# Mutating a minibinder against a cytoplasmic protein from Enterobacterales

Target sequence: MFDIRNEEFTFAIAPFERVVDNEADPVNHHWDWIQSWVEFSVSGLKVAFKTEFTVGELKMLKKEFSAFHQALINQQKIRSFNYQSDIHQLDMILTNEKSIDGVTVDFILRPEPHADSVQVKGSFGLDESYFPDILNRLDEMIQWQN

Starting minibinder, 76 residues: MEIDVKIDGVPRRLVLEKDGDEWYGILINLAKDPDPSDKSEYVIPLNQRKGETLDDLAERALKIFKRIIARAKAAQ

Backbone model:
């Protein structure tokens, strides 16, 4: 999904295992789970944990990131997108209201699934140049095979 | 909405409740002699997504609960 690394900021989400759901959707596999590693760091704070996304969620995220990419290319505002992961470990709000040249991502990370005891909240900006890699990585996650 | 299901042979009840604008899924253990390592209920928040019917929400809740139970068993 992300692989953003600079001197004092890391935000990366990368797949490592597919858990196949044999009970539903044998054609599209939308209920399969993609297990992923989350890494987030800033000066003085480091967070790393496992999470998971359904293939259906990742396809929805790909669609919405594609829409924001087109909005940046066309220099258009679009509606904000609010996402909360099924496992309750990642929240994101995407908006381009501050500038038509960039997308603001406001996020919440929860290291424990379905728990609110510890939350890491932050924000970062994406210009158009980030979107090809984000979309390619979402495809990698959707297509992940063990 | 209430749906009775079995998950790995254990009888359970899914309840969908709305509190304000938010949905919650509740999974109740209905076994008469429950495994002491299993919870009597699980609760999750469920944000209804665009175009999602109540039946779609119930299906998604069950997929999430099955995953929670599977992870809890693997941790034993």
């Amino acid at each position: 999904m992300f692989d953003i690394r600079n001197e004092e900021f890391t935000f990366a989400i990368a797949p490592f295992e597919r858990v196949v759901d044999n009970e539903a959707d044998p054609v599209n596999h939308h209920w399969d789970w993609i297990q992923s590693w989350v890494e987030f760091s800033v000066s003085g704070l480091k967070v790393a944990f496992k999470t998971e996304f359904t293939v259906g969620e990742l396809k929805m995220l790909k669609k919405e990131f594609s829409a924001f990419h087109q909005a940046l290319i066309n220099q258009q505002k679009i509606r904000s997108f609010n996402y909360q992961s099924d496992i309750h470990q990642l929240d994101m709000i995407l908006t381009n209201e501050k500038s038509i040249d960039g997308v603001t991502v406001d996020f919440i990370l929860r290291p424990e699934p379905h728990a609110d005891s510890v939350q890491v909240k932050g924000s970062f900006g994406l210009d158009e140049s980030y979107f090809p890699d984000i979309l390619n990585r979402l495809d990698e996650m959707i297509q992940w095979q063990n | 909405m209430e749906i009775d299901v079995k998950i790995d042979g254990v009888p359970r009840r899914l309840v969908l409740e709305k509190d304000g604008d938010e949905w919650y899924g509740i999974l109740i253990n209905l076994a008469k002699d429950p495994d002491p390592s299993d919870k009597s209920e699980y609760v999750i928040p469920l944000n209804q997504r665009k175009g999602e019917t109540l039946d779609d929400l119930a299906e998604r809740a069950l997929k999430i609960f099955k995953r929670i139970i599977a992870r809890a068993k693997a941790a034993q």

The site on the target combined strand residues such as W33, E52 and Q84, loop residues such as W31, D86 and H114, and helical residues including E57 and M60. The binder faced it with its fourth strand, the following loop and a helix rich in arginine and lysine.

All structures and binding changes described here came from computation, and none was checked by experiment. Each candidate was compared with the parent sequence, meaning the best design up to that point. Mutations always refer to the binder.

## K66->L

K66->L was predicted to bind far worse. In the parent sequence, this helix lysine formed a salt bridge with target E23. Leucine has no charge to offer a carboxylate, which may explain why the candidate could not be placed reliably on the target. Lysine stayed.

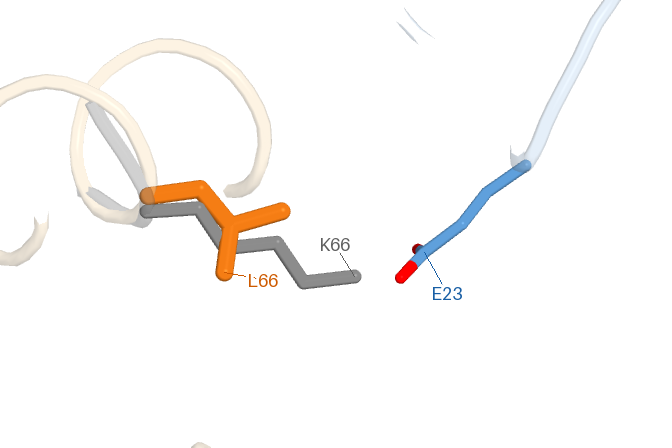
K66->L is overlaid on the parent's pose near target E23, with the old side chain gray, the new one orange and target residues blue. These views use one predicted model apiece and draw its polar contacts as dashes; a bond that most other predictions lack is treated as absent in the text.

## R49->Q, K63->N and R71->H

Together, R49->Q, K63->N and R71->H made a poorer predicted binder. Loop residue R49 had paired with target E57 and D86, while on the helix K63 had paired with target D21 and R71 with target E52. The replacements were shorter and largely uncharged, and the model gave no dependable pose. Lost charge pairing was a plausible cause, but no single mutation could be blamed. The set was dropped.

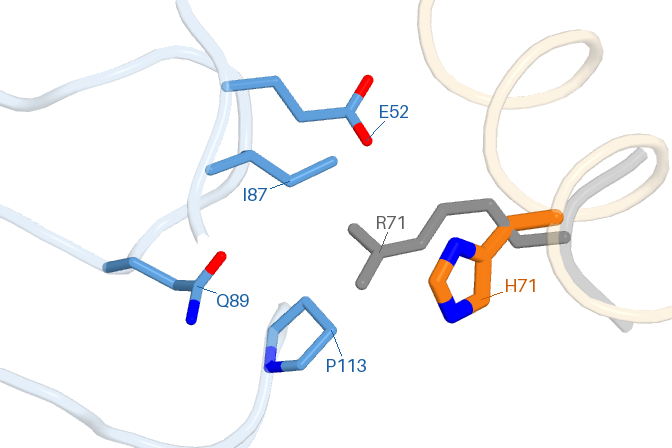
R71->H is superimposed on the parent's pose with target E52, I87, Q89 and P113.

## R49->W

R49->W was expected to help. Besides its salt bridges, the arginine had packed against target M60 and hydrogen-bonded to the backbone of target Q84. Tryptophan gave these up and only grazed target W31 and D86, so its own contacts did not explain the gain.

The benefit may have come from adjustments elsewhere. Binder V43 gained packing and a backbone hydrogen bond with target A115, and binder I64 reached target I87, although other packing on target H114, W31 and D86 was lost. This candidate became the parent sequence.

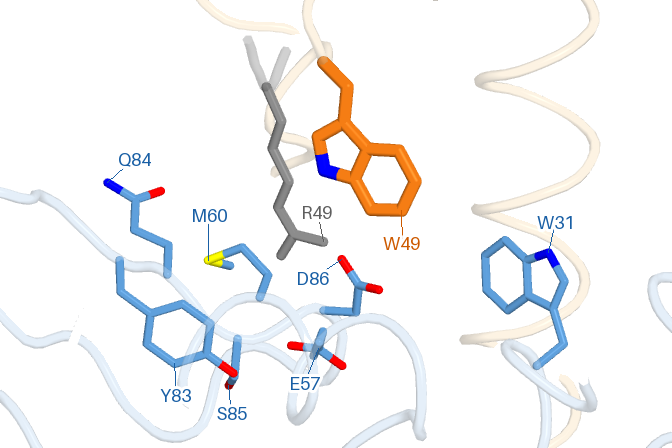
R49->W is shown among target W31, E57, M60, Q84 and D86.

## R67->I

With R67->I, predicted binding fell sharply. The helix arginine had lain against target V19 and W33 and formed a salt bridge with target E52. Arginine suits such a mixed patch because its long stem packs while its tip carries charge. Short, branched isoleucine probably could not do both jobs, and no convincing complex emerged. R67 was retained.

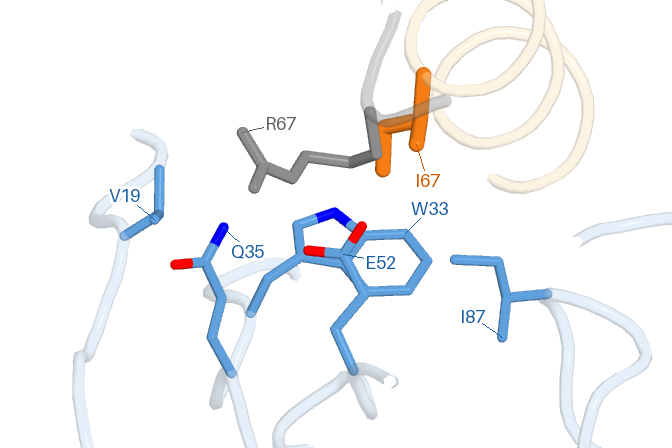
R67->I appears beside target V19, W33 and E52.

## I68->V

I68->V left predicted binding about the same. On the helix, isoleucine had touched target I87 and P113, whereas the smaller valine reached only P113. Binder Y42 picked up packing on target H114, and binder V43 lost its contacts with target A115. The position seemed to tolerate a smaller hydrophobic residue, but the parent sequence was kept.

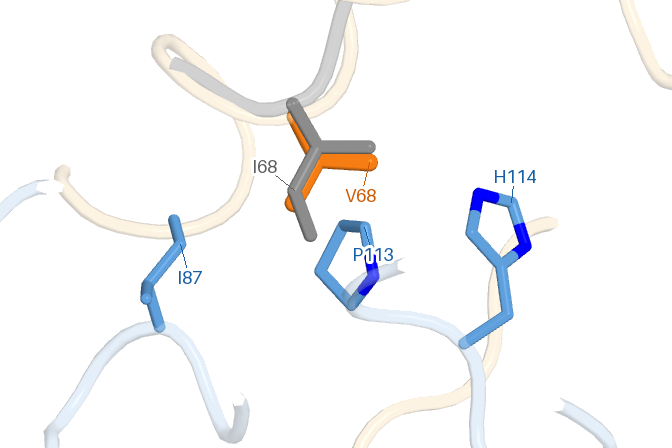
I68->V is drawn with target I87, P113 and H114.

## R60->F, R67->L and R71->E

The candidate carrying R60->F, R67->L and R71->E was a much poorer predicted binder. These helix arginines had formed salt bridges with the target, R60 with D86 and the others with E52. The mutations removed that positive charge and put a glutamate where it could repel target E52. The pose became uncertain, the individual effects could not be separated, and none of the mutations was kept.

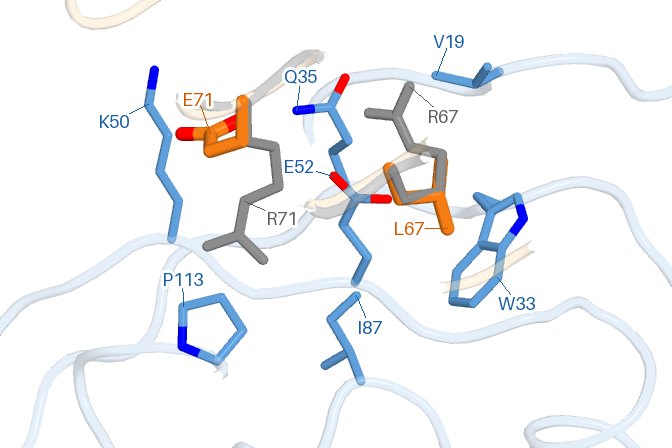
R71->E and R67->L are laid onto the parent's pose near target V19, W33, K50 and E52.

## V43->A

V43->A was expected to hurt. This strand valine had packed on target A115, and their backbones had shared a hydrogen bond. Alanine hardly reached A115, though binder Y42 gained contact with target H114. Valine favors strand geometry more than alanine does, which may have mattered: I68->V had lost the same A115 contacts without a predicted penalty. Valine remained.

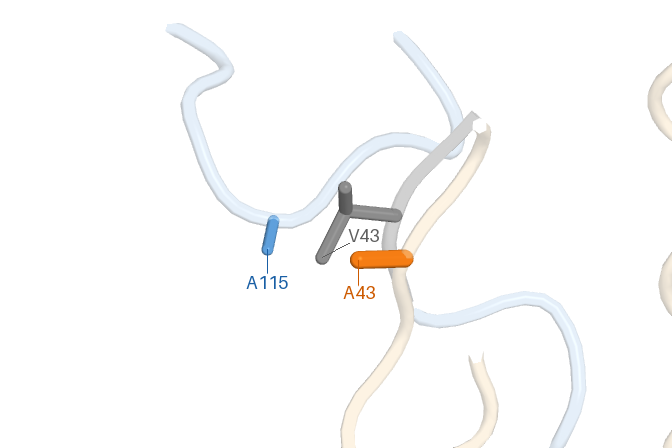
V43->A is shown next to target A115.

## R71->F

R71->F was predicted to bind much worse. From near the end of the helix, the arginine had packed and paired with target E52 and hydrogen-bonded to target Q89 and the backbone of target K50. A phenyl ring cannot supply those polar interactions, a likely reason that no trustworthy pose was found. The mutation was discarded.

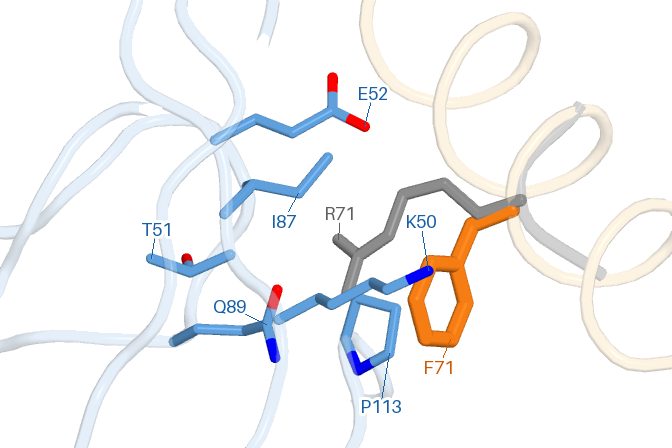
R71->F is overlaid on the parent's pose with target K50, E52 and Q89.

## R71->Q

R71->Q also made a far poorer predicted binder, and its placement was unresolved. Glutamine can donate hydrogen bonds, but it is neutral and shorter than arginine. In this parent's arrangement, it probably could not span target K50, E52 and Q89 as arginine had. The parent sequence was unchanged.

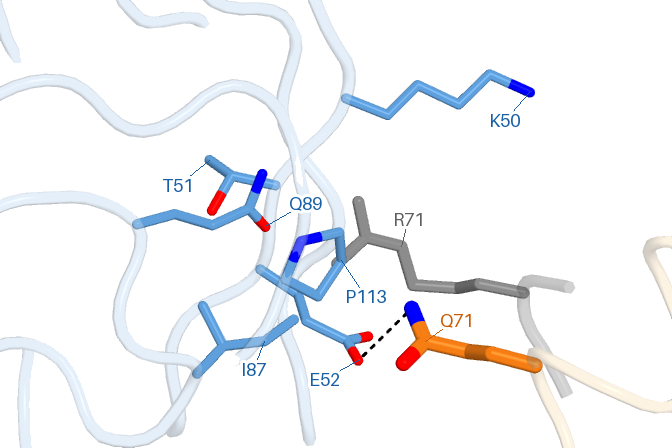
R71->Q is pictured near target K50, E52 and Q89.

## V43->L, N47->L and R67->K

Combining V43->L, N47->L and R67->K was expected to hurt severely. The mutations altered the strand contact with target A115, removed a loop amide that hydrogen-bonded to target Q84, and shortened the basic side chain beside target W33 and E52. No reliable complex was modelled. Lysine preserved the charge, but this combination could not show whether it was an adequate substitute. The candidate was set aside.

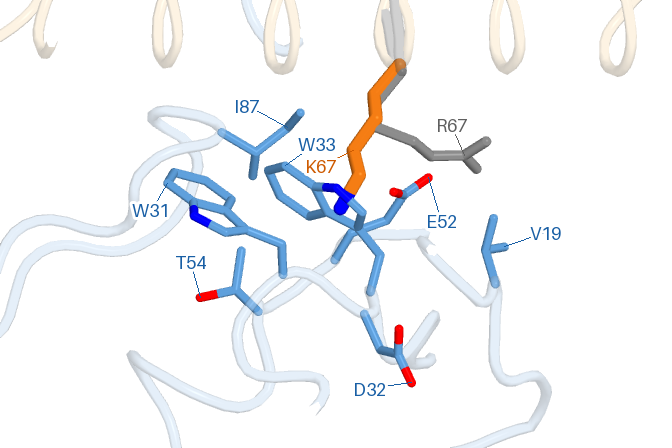
R67->K is superimposed on the parent's pose beside target V19, W33 and E52.

## N47->L

On its own, N47->L was predicted to bind far worse. The loop asparagine had both packed against target Q84 and hydrogen-bonded to it. Leucine is similar in size but has no polar group, so the loss of a well-defined pose suggested that the hydrogen bond mattered. This mutation could have sufficed to explain the preceding result, and it was rejected.

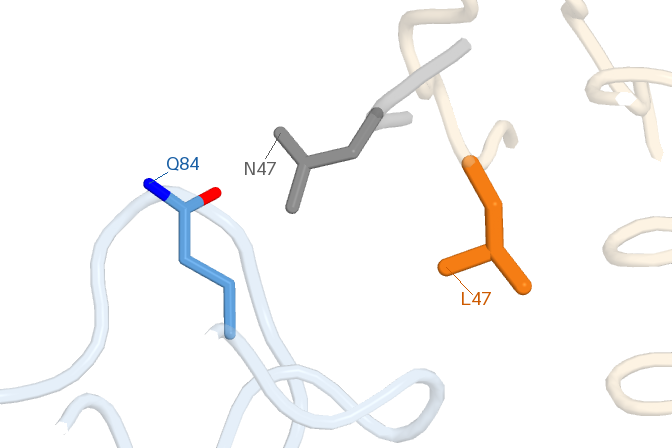
N47->L is laid onto the parent's pose next to target Q84.

## R71->Y

R71->Y was expected to do considerable harm to binding. Tyrosine offers a hydroxyl, but on a rigid, uncharged ring that was probably ill suited to replacing arginine's bonds with target K50, E52 and Q89. As with phenylalanine, the model did not settle on a pose, and arginine stayed.

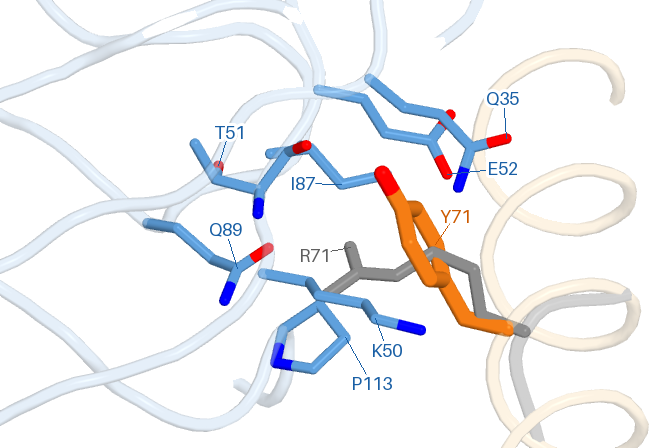
R71->Y is overlaid on the parent's pose among target K50, E52, I87 and Q89.

## K50->P, K63->Q and R71->Q

The candidate with K50->P, K63->Q and R71->Q was predicted to bind far better, and its pose shifted. Binder K50, in the loop, had made no consistent target contact, whereas proline packed against target F81. On the helix, Q63 kept the packing on target W31 but lost lysine's salt bridge to target D21. Q71 only brushed target E52.

Elsewhere, binder W49 came to rest on target G56 and E57, binder N47 moved its hydrogen bond to the backbone of target Q84, and binder V43 left target A115. Proline restricts the backbone and may have shaped the loop for this arrangement, though its effect was not isolated. R71->Q alone had been strongly unfavorable, so its effect evidently depended on the accompanying mutations. All three were carried into the new parent sequence.

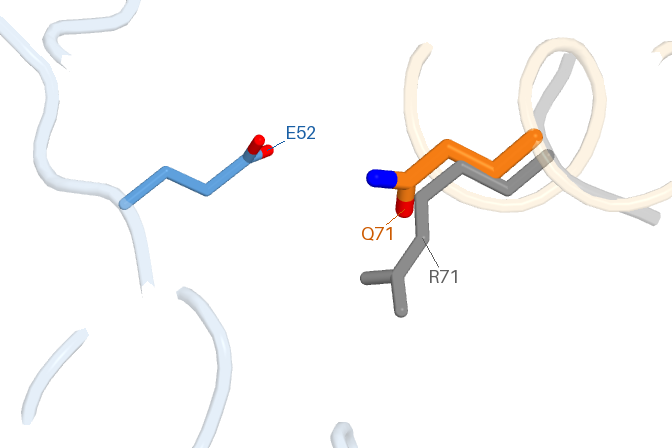
R71->Q is shown near target E52, with the old binder laid onto the new pose.

## I64->S

I64->S made a much poorer predicted binder. The helix isoleucine had packed against target D86, the same residue that paired with binder R60. Small, polar serine probably left a gap beside that salt bridge, and the candidate had no dependable pose. Isoleucine was kept.

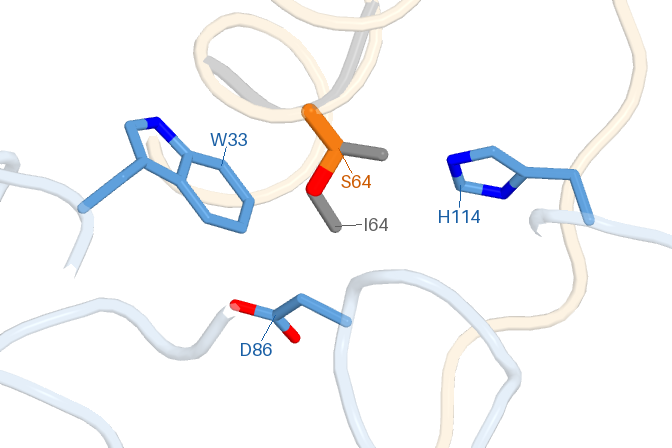
I64->S is superimposed on the parent's pose with target W33, D86 and H114.

## R60->Q

Predicted binding was far worse with R60->Q. The helix arginine had packed on target W31 and D86 and formed a salt bridge with D86. Glutamine kept only the contact with W31. The binder's loop also readjusted: N47 hydrogen-bonded to target D86, and W49 moved from target G56 and E57 to F81 and Y83. These new contacts apparently did not make up for the lost charge pair, so R60 stayed.

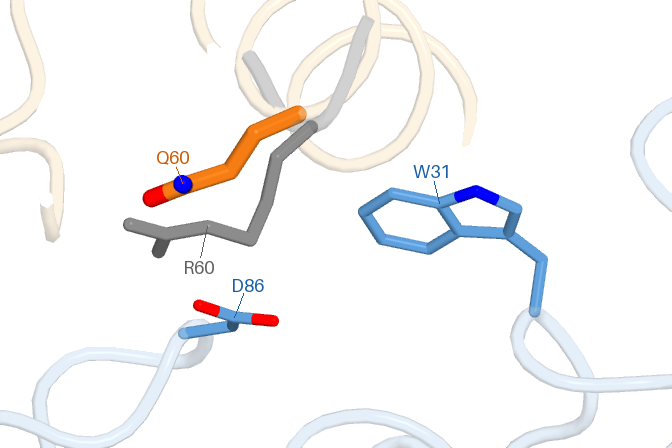
R60->Q is drawn with target W31 and D86.

## R67->M

R67->M was expected to hurt badly. In this parent sequence, the arginine still packed on target W33 and paired with target E52. Methionine mimics arginine's flexible stem but lacks its charged tip, and the binder could not be positioned with any certainty. Taken with the isoleucine result, this suggested that hydrophobic packing alone was insufficient here. The mutation was not kept.

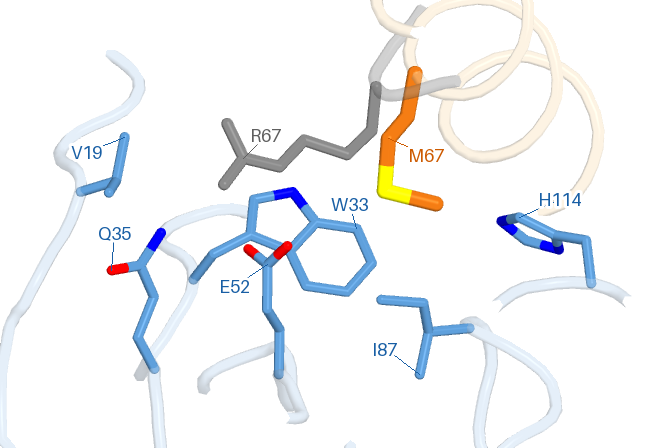
R67->M appears among target V19, W33, E52 and I87.

## W49->R

W49->R, which restored the original loop residue, was predicted to bind better. Tryptophan had rested on target G56, E57 and M60. Arginine kept the M60 packing, formed salt bridges with target E57 and D86, and hydrogen-bonded to the backbone of target Q84, a bond that binder N47 gave up.

Arginine's charge appeared to suit this acidic patch, yet it had made the same contacts in the starting design, where tryptophan was favored. The preference therefore seemed to depend on the surrounding sequence, possibly including the neighboring proline. This candidate became the parent sequence.

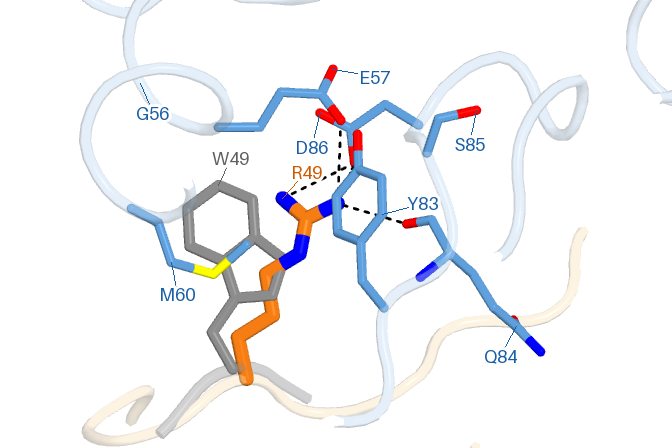
W49->R is shown with target G56, E57, M60, Q84 and D86.

## R60->Y

R60->Y was a far poorer predicted binder. Tyrosine preserved the packing on target W31 and D86, but replaced the salt bridge to D86 with a neutral hydrogen bond. Binder I44 and I64 gained packing, while binder R49 lost target E57 and M60, and binder N47 no longer packed on target Q84. As with glutamine, the missing charge was a likely cause, here perhaps compounded by the disturbed loop. Arginine was retained.

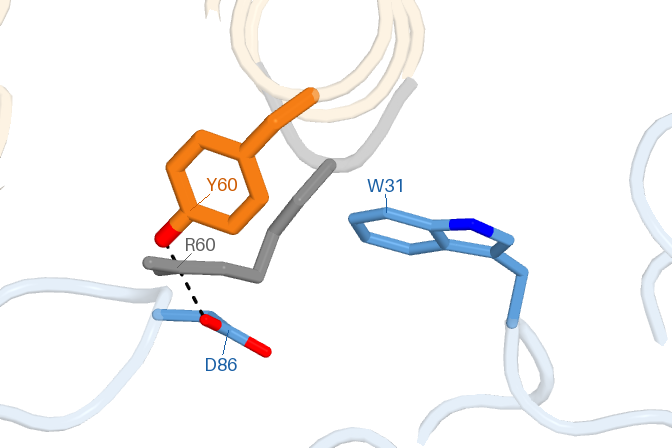
R60->Y is pictured against target W31 and D86.

## N47->Q

N47->Q made no appreciable difference to predicted binding. The longer amide still packed on target Q84, but moved its hydrogen bond to target N82 and packed there too. Set against the leucine result, this suggested that the position needed a hydrogen-bonding group more than a particular partner. The parent sequence stood.

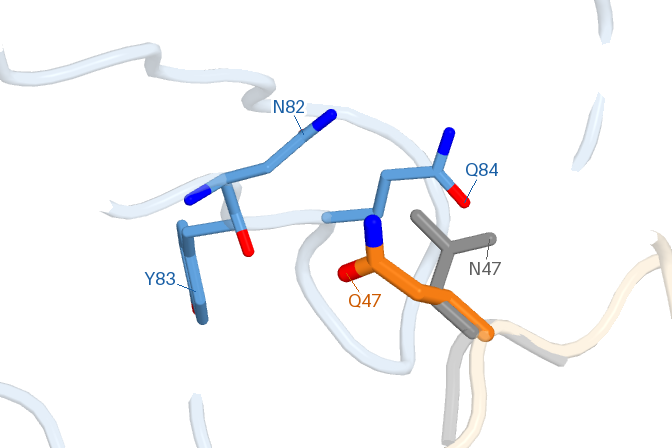
N47->Q is drawn beside target N82, Y83 and Q84.

## The resulting design

Best sequence overall: MEIDVKIDGVPRRLVLEKDGDEWYGILINLAKDPDPSDKSEYVIPLNQRPGETLDDLAERALQIFKRIIAQAKAAQ

This design differed from the start by K50->P, K63->Q and R71->Q, since position 49 had returned to arginine. It was predicted to bind far better than the start, and its interface was modelled with confidence. In that model, binder Q71 hydrogen-bonded to target E52, and binder E59 packed on and hydrogen-bonded to target W31.

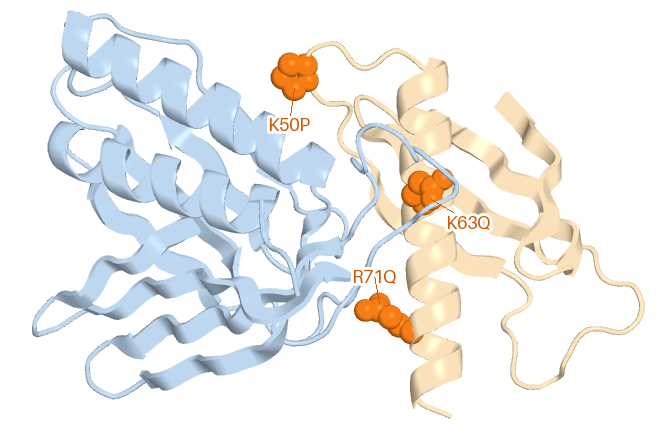
The whole final complex is shown with the target pale blue, the binder pale orange and the side chains that differ from the start as orange spheres.

## What this target wanted from a binder

The predictions favored long, positively charged side chains where the target's acidic residues lay beside nonpolar surface. Binder R60 served target D86 and W31, binder R67 served target E52 and W33, and binder R49 served target E57, D86 and M60, though its advantage depended on context. Around these, the models preferred an amide at binder position 47 near target Q84, hydrophobic bulk at position 64, and either isoleucine or valine at 68. P50, Q63 and Q71 were favored as a set.

The predictions argued against neutral residues at binder positions 60 and 67, leucine at 47 and serine at 64. In the earlier parents, they also disfavored leucine at 66, alanine at 43 and aromatic residues at 71. Positions 49 and 71 showed that a preference computed in one parent sequence could change in another, and was worth retesting once the pose had moved.